The starting design was a 117-residue nanobody set against a helix and a neighbouring strand of its target, a bacterial GIY-YIG domain-containing protein.

Target: MELSYVYILRCSDGTYYTGVASNLEKRLVDHQMGEDPKSYTAKRRPVELVWYSEFSDITIAISKEKQIKNWSKFKKEALIAGRYSDLPNLAKKKFN

Starting nanobody: EVQLVESGGGLVQPGRSLTLSCAASGSTFSSLMDGWYRQAPGKQRELVAAITSDSTNYADSVKGRFTISRDNAKNSIYLQMNSLRPEDTALYYCARLLRDPTYRTYWGQGTQVTVSS

The two are predicted to dock like this:
């Protein structure tokens, strides 16, 4: 079963990027290296991973990514702030 | 405690070379990516060079002049800077993206490179 990840990057200009990926590690490296030079994050490096969650169902992950992407900056920041103390636990959690 | 300590910066004349070194310590996690970044006064920090287990990447402004390398046995990251130009003047930072559950990027304190006549 292939896992999916929804994540938030804090960009160098203080804005946020929300994404979904099956390989989080490769995606993080791709963002930092600017593999797509036209992308939002390539022009705003360095970026920092500030939140992520693991999903066993890609349909749920895509839905969650779309939901978070449309949140205001304030709501994203509230999510990130509430999860700092739980970051190791979030890395281990699964959602169905 | 993860630490990155840069060294090798200094004042050099245009056309000369410098080698920057970064000694990393304090983690048992492997590195996803190591890099050198620089920040000139009044400018944003920019990626200069990056290295992974199977690739390297360079900013266009330094291609052909700078080479990143690392020695995993010494836990050290290097930047060879040849044909230095005044526009290379900046504070140079070593950075490491660790494969730990937080996937944090750790930064050194920086080493100053000044290229001037």
């Amino acid at each position: 079963m292939e896992l999916s990840y929804v994540y938030i990057l804090r960009c160098s200009d203080g804005t946020y990027y929300t994404g979904v990926a099956s390989n989080l590690e490769k995606r993080l490296v791709d963002h930092q290296m600017g593999e797509d030079p036209k992308s939002y994050t390539a022009k705003r490096r360095p970026v920092e991973l500030v939140w992520y969650s693991e999903f066993s169902d890609i349909t749920i992950a895509i839905s969650k990514e779309k939901q978070i992407k449309n949140w205001s900056k304030f709501k994203k920041e509230a999510l990130i702030a509430g999860r700092y103390s739980d970051l190791p636990n979030l890395a281990k959690k699964k959602f169905n | 405690e993860v630490q990155l300590v840069e060294s090798g910066g200094g004042l050099v004349q245009p056309g000369r070379s410098l080698t920057l070194s970064c000694a990393a310590s304090g983690s048992t996690f492997s590195s996803l990516m190591d890099g050198w970044y620089r920040q000139a006064p009044g400018k944003q920090r920019e990626l200069v060079a990056a290295i992974t287990s199977d690739s390297t990447n360079y900013a266009d402004s330094v291609k052909g002049r700078f080479t990143i390398s690392r020695d995993n046995a010494k836990n050290s990251i290097y930047l060879q800077m040849n044909s230095l130009r005044p526009e290379d003047t900046a504070l140079y930072y070593c950075a490491r993206l660790l494969r730990d559950p937080t996937y944090r990027t750790y930064w050194g304190q920086g080493t100053q490179v000044t290229v001037s006549s």

Every structure here, and every verdict on whether binding rose, fell or held, was computed rather than measured. Numbering runs sequentially along each chain, with no antibody scheme, and residues are the binder's unless marked as the target's.

In CDR1, L32 and M33 lay along the target's E25 to M33 helix, while A50 and N57 in CDR2 met target M33. In CDR3, R99 formed a salt bridge with target E25, P101 made a backbone hydrogen bond to target Y52, and Y103 spanned helix and strand. Framework W107 rested on target P46. Each variant was built on the best design so far, the incumbent, and compared with it.

The short version for N57Y: likely better binding. Both side chains leaned on target M33, but an aromatic ring offers methionine more nonpolar surface than a small amide does, which may explain the gain. Y57 was carried forward.

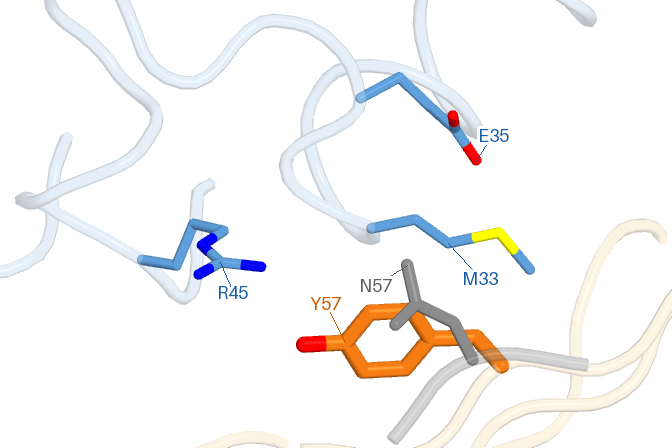
N57Y beside target M33, E35 and R45, with the old side chain gray, the new one orange and target residues blue. The close-ups each come from a single predicted structure, whose polar contacts are dashed; only those that persist from model to model count as bonds in the text.

With D54S/L97Q applied, predicted binding was enhanced. S54 hydrogen-bonded to target E25, which the aspartate had not engaged and may have repelled. In CDR3, L97 had only grazed target L28, whereas Q97 bonded to the backbone of target L49. The nanobody shifted, bringing framework Y37 onto target Q32 and moving Y57 off target M33. Neither mutation was tested alone, and both joined the incumbent.

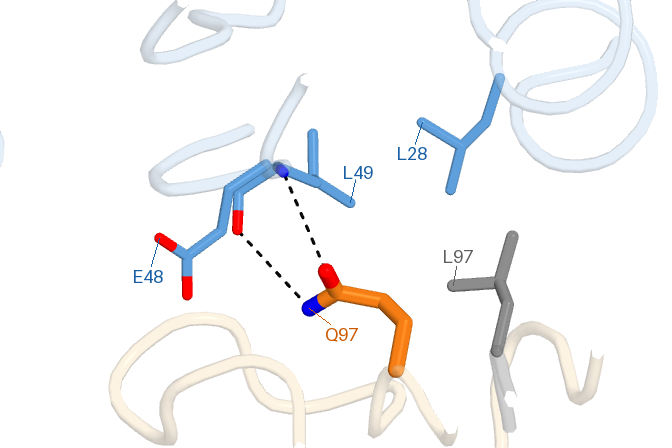
L97Q near target L28, E48 and L49.

As I read the prediction, S54G/Q97N was a large loss for binding. Both new hydrogen bonds disappeared: glycine has no hydroxyl for target E25, and asparagine, one carbon shorter than glutamine, probably could not reach the backbone of target L49. The pose moved, and framework Q44 lost its hold on target A42, K43 and R45.

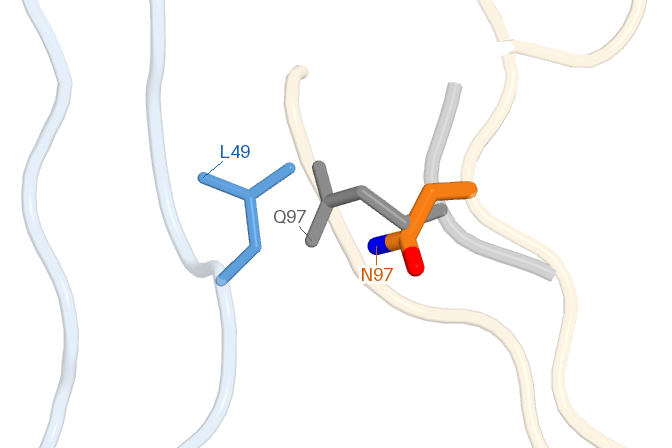
Q97N near target L49, with the old binder laid onto the new pose.

Against the incumbent, the S53G/S54E/P101G variant's modelled hold was far looser. Both CDR2 serines gave up hydrogen bonds to target E25, as did neighbouring T52, and a glutamate would be expected to repel that acid. G101 also abandoned the proline's packing against target V50, W51 and Y52, so either loop could have been responsible.

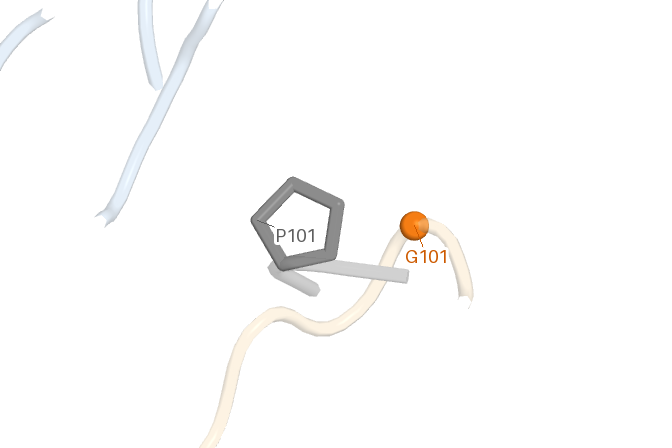
P101G, with the old binder laid onto the new pose and no target residue close enough to draw.

For L32D/R99Y/R104W, the predicted outcome was a steep loss of affinity. L32 had touched target E25, R99 had paired with its charge, and R104 in CDR3 had only brushed target E48. The variant could not be placed reliably, but adding an acid near target E25 while removing its positive partner was a plausible cause.

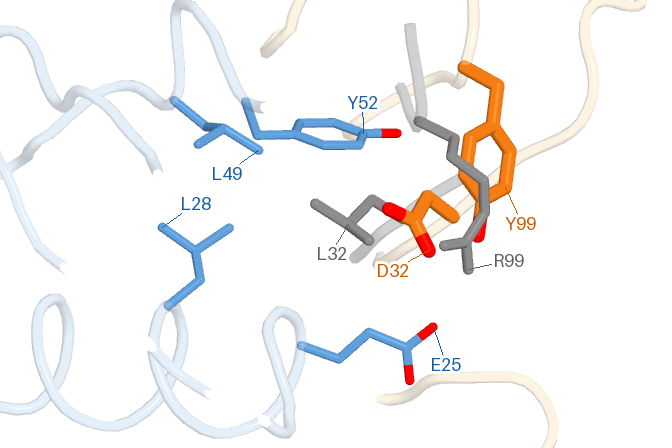
R99Y and L32D laid onto the earlier design's pose, near target E25, L28, L49 and Y52.

In brief, S55G likely left binding about the same. This CDR2 position made no lasting contact as serine or glycine, so its hydroxyl seemed dispensable. The incumbent kept S55.

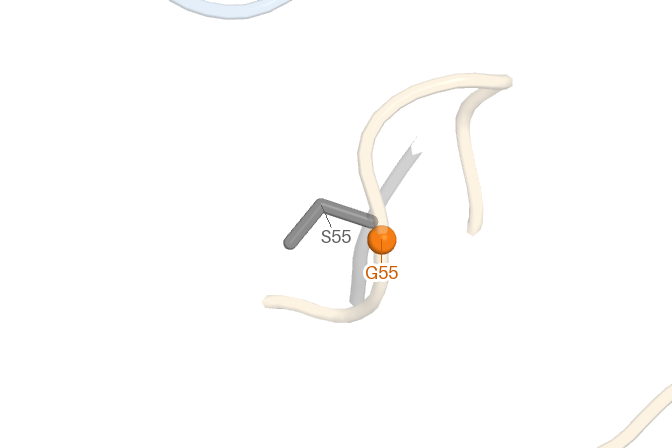
S55G, with no target residue close enough to draw.

With Y57R/R99P in place, binding was predicted to fall. Y57 had by now settled against target K26 and V29. Arginine kept the valine contact and formed salt bridges with target D30 and E35, but sat near the like charge of target K26. P99 preserved a backbone bond to target Y52 while losing the salt bridge to target E25, and T52's bond to that acid went too. The new charge pairs apparently could not compensate.

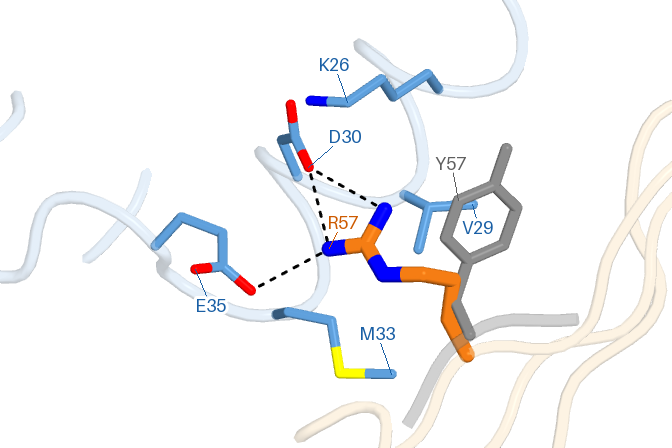
Y57R among target K26, V29, D30, M33 and E35.

T52I came out of the computation as a major loss for binding. In CDR2, threonine had both touched and hydrogen-bonded to target E25. Isoleucine lay against target E25 and V29 but had no hydroxyl to offer. The pose shifted, and binder M33 came away from target L28 and V29. Covering a carboxylate without bonding to it was probably costly.

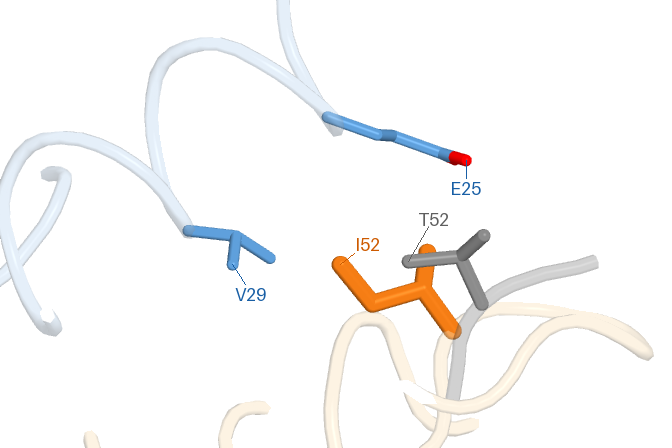
T52I beside target E25 and V29.

The Y57N/Q97N variant's predicted grip was much looser than the incumbent's. N57 still met target V29 but no longer target K26, and N97 rested on target L28 without bonding to target L49. Q44 lost contacts as well. Both replacements may simply have been too short.

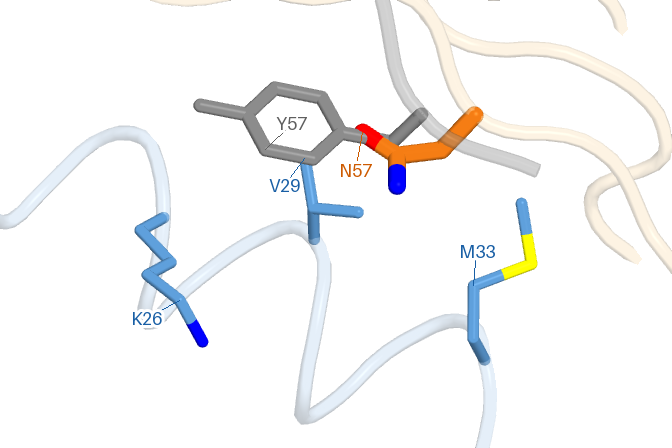
Y57N near target K26, V29 and M33.

The forecast for M33I/T105E was a large drop in affinity. Binder M33 had nestled against target L28 and V29, and T105 in CDR3 had held target E48 through packing and a backbone hydrogen bond. No trustworthy pose emerged, so a poor fit for branched isoleucine and repulsion between the glutamates are only guesses.

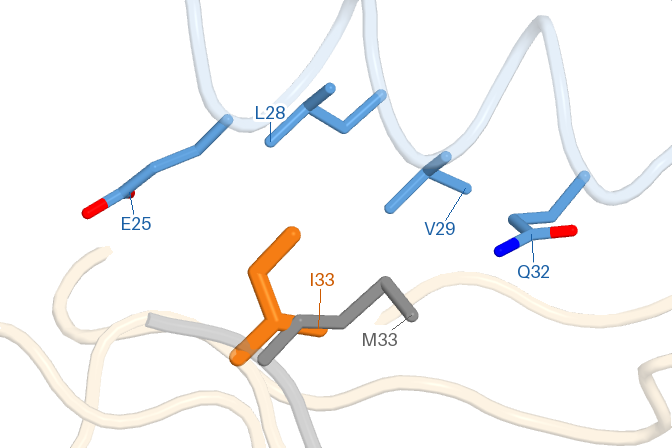
M33I with target E25, L28, V29 and Q32.

The upshot for A50M/S53K/A59F: likely far worse binding. The two CDR2 alanines had skimmed the helix around target M33, and S53 had bonded to target E25. Three larger side chains may have crowded this face, though the model settled on no dependable arrangement that could show it.

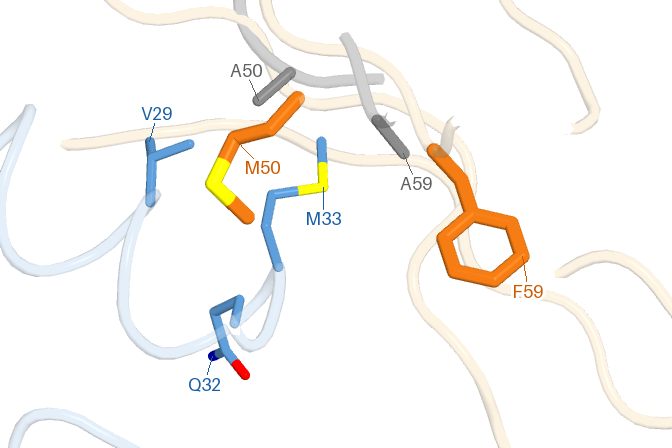
A50M and A59F with target V29, Q32 and M33.

With D100G/T102V/Y103L applied, computed binding improved. CDR3 positions 100 and 102 made no stable contact before or after. Y103 had lost its starting contacts by this stage, whereas L103 lay along target L49, V50, W51 and Y52, taking over the last three from P101. Q97 also gained packing against target L28. Leucine's fit on this largely nonpolar strand is a tempting explanation, but the other mutations may have reshaped the loop. All three were carried forward.

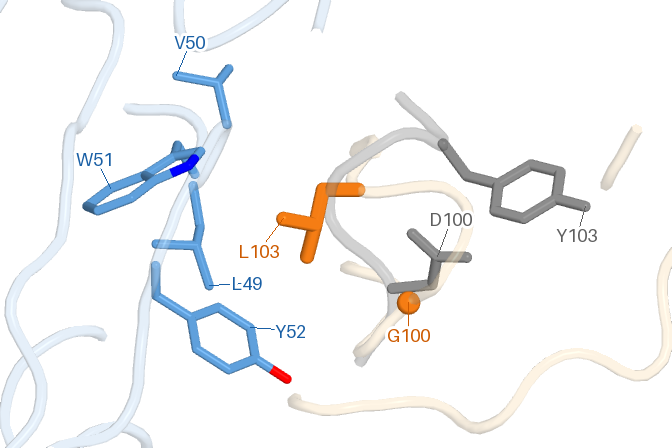
Y103L and D100G with target L49, V50, W51 and Y52.

By my reading of the model, S53Y/R99F/T105H was a heavy loss for binding. Y53 touched target E25 without the serine's hydrogen bond. F99 lay on target L24 and Y52 but surrendered the arginine's salt bridge and backbone bond. H105 kept the threonine's contacts with target E48, so suspicion falls mostly on stripping two partners from target E25.

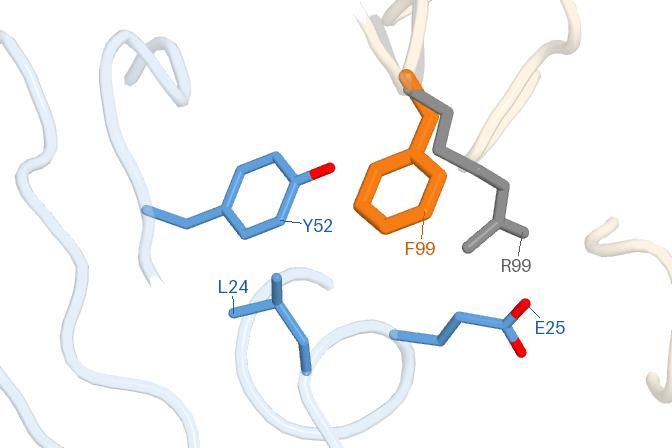
R99F near target L24, E25 and Y52.

Next to the incumbent, Y57W/R104Y had a far weaker predicted hold. W57 covered target K26 and V29 as tyrosine had, and position 104 stayed at the fringe of target E48 and L49. S53 lost its bond to target E25, but the contacts otherwise did little to explain so large a drop.

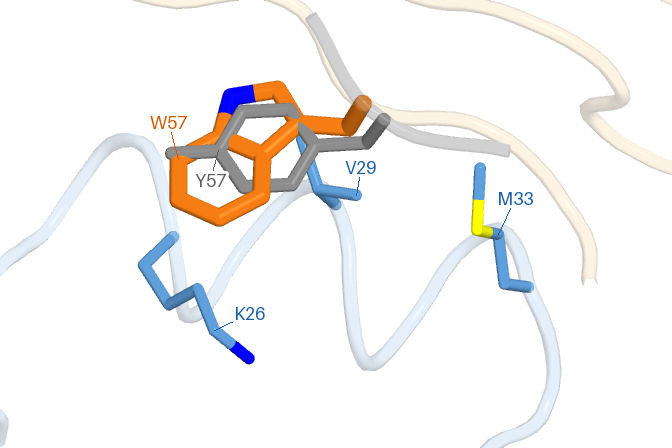
Y57W near target K26, V29 and M33.

For Y57N/Q97N, now made on the incumbent carrying L103, the prediction was a loss of affinity. N57 again let go of target K26, and N97 kept target L28 but lost both packing and hydrogen bonding with target L49. The revised CDR3 evidently did not make up for the shorter side chains.

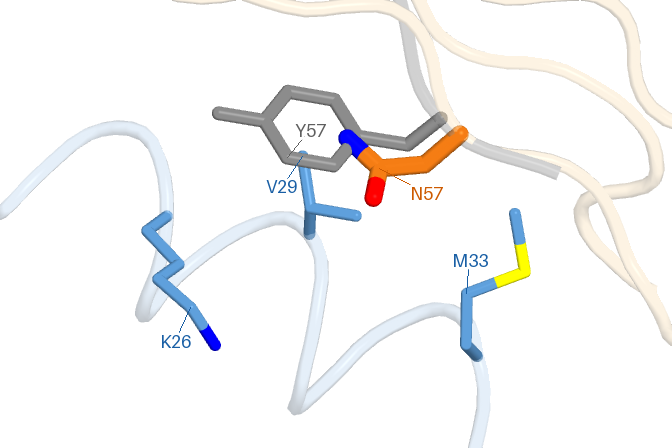
Y57N beside target K26, V29 and M33.

Q97E, in short: likely worse binding. Glutamate still touched target L49 but lost the backbone bond and the contact with target L28. It is nearly glutamine's shape, yet charged and without the amide NH2, which suggests this site needed a hydrogen-bond donor.

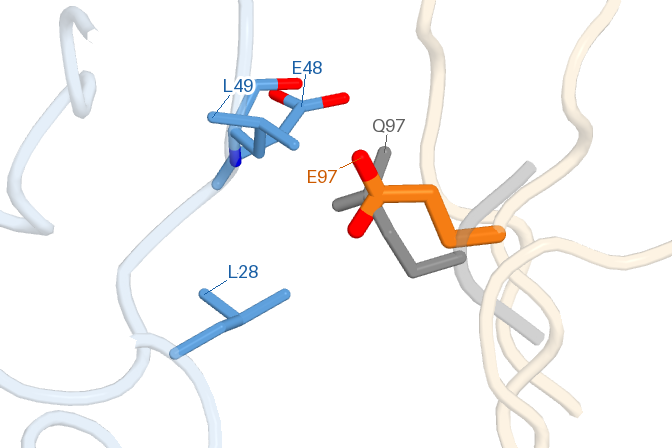
Q97E near target L28, E48 and L49.

With Q97F, expected binding was sharply reduced. The ring met target L28 but lost target L49, and the bonds from S54 to target E25 and from T105 to target E48 also vanished. A bulky group unable to donate the backbone bond seemed to unsettle the wider interface.

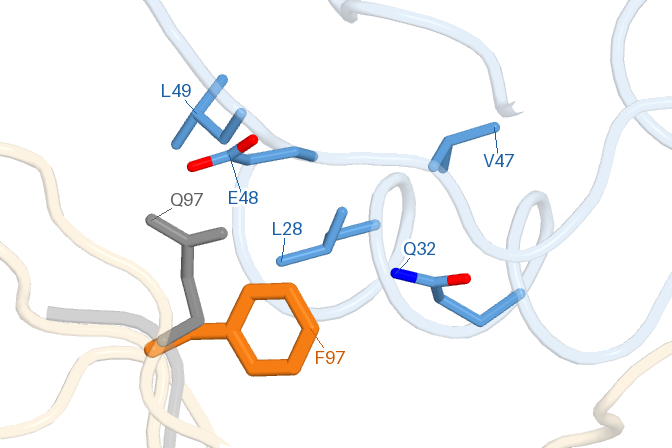
Q97F among target L28, Q32, V47, E48 and L49.

The best design overall was D54S/Y57-bearing, with the full set of mutations D54S/N57Y/L97Q/D100G/T102V/Y103L. It was predicted to bind far better than the start, and its interface was modelled with confidence.

Final nanobody: EVQLVESGGGLVQPGRSLTLSCAASGSTFSSLMDGWYRQAPGKQRELVAAITSSSTYYADSVKGRFTISRDNAKNSIYLQMNSLRPEDTALYYCARQLRGPVLRTYWGQGTQVTVSS

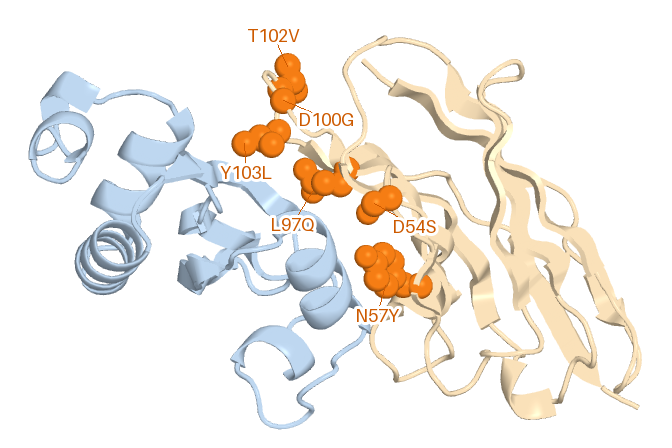
The final complex, with the target pale blue, the binder pale orange and side chains that differ from the start as orange spheres.

The predictions favored a binder that surrounds target E25 with polar partners: small hydroxyl side chains at 52, 53 and 54, and arginine at 99. Along the target's E48 to Y52 strand, they favored glutamine at 97, apparently for its reach and donor group, together with leucine packing at 103 and a backbone bond from 105. On the helix, the preferred design placed M33, L47 and an aromatic Y57 around target V29, with Y37 on target Q32. Framework Q44, R45 and W107 held the target's A42 to P46 stretch.

The predictions argued against isoleucine at 52 and an acid or a large ring at 97, each tested alone. Combined mutations also cautioned against shortening 97, removing the charge at 99, and putting acids or bulky side chains beside target E25.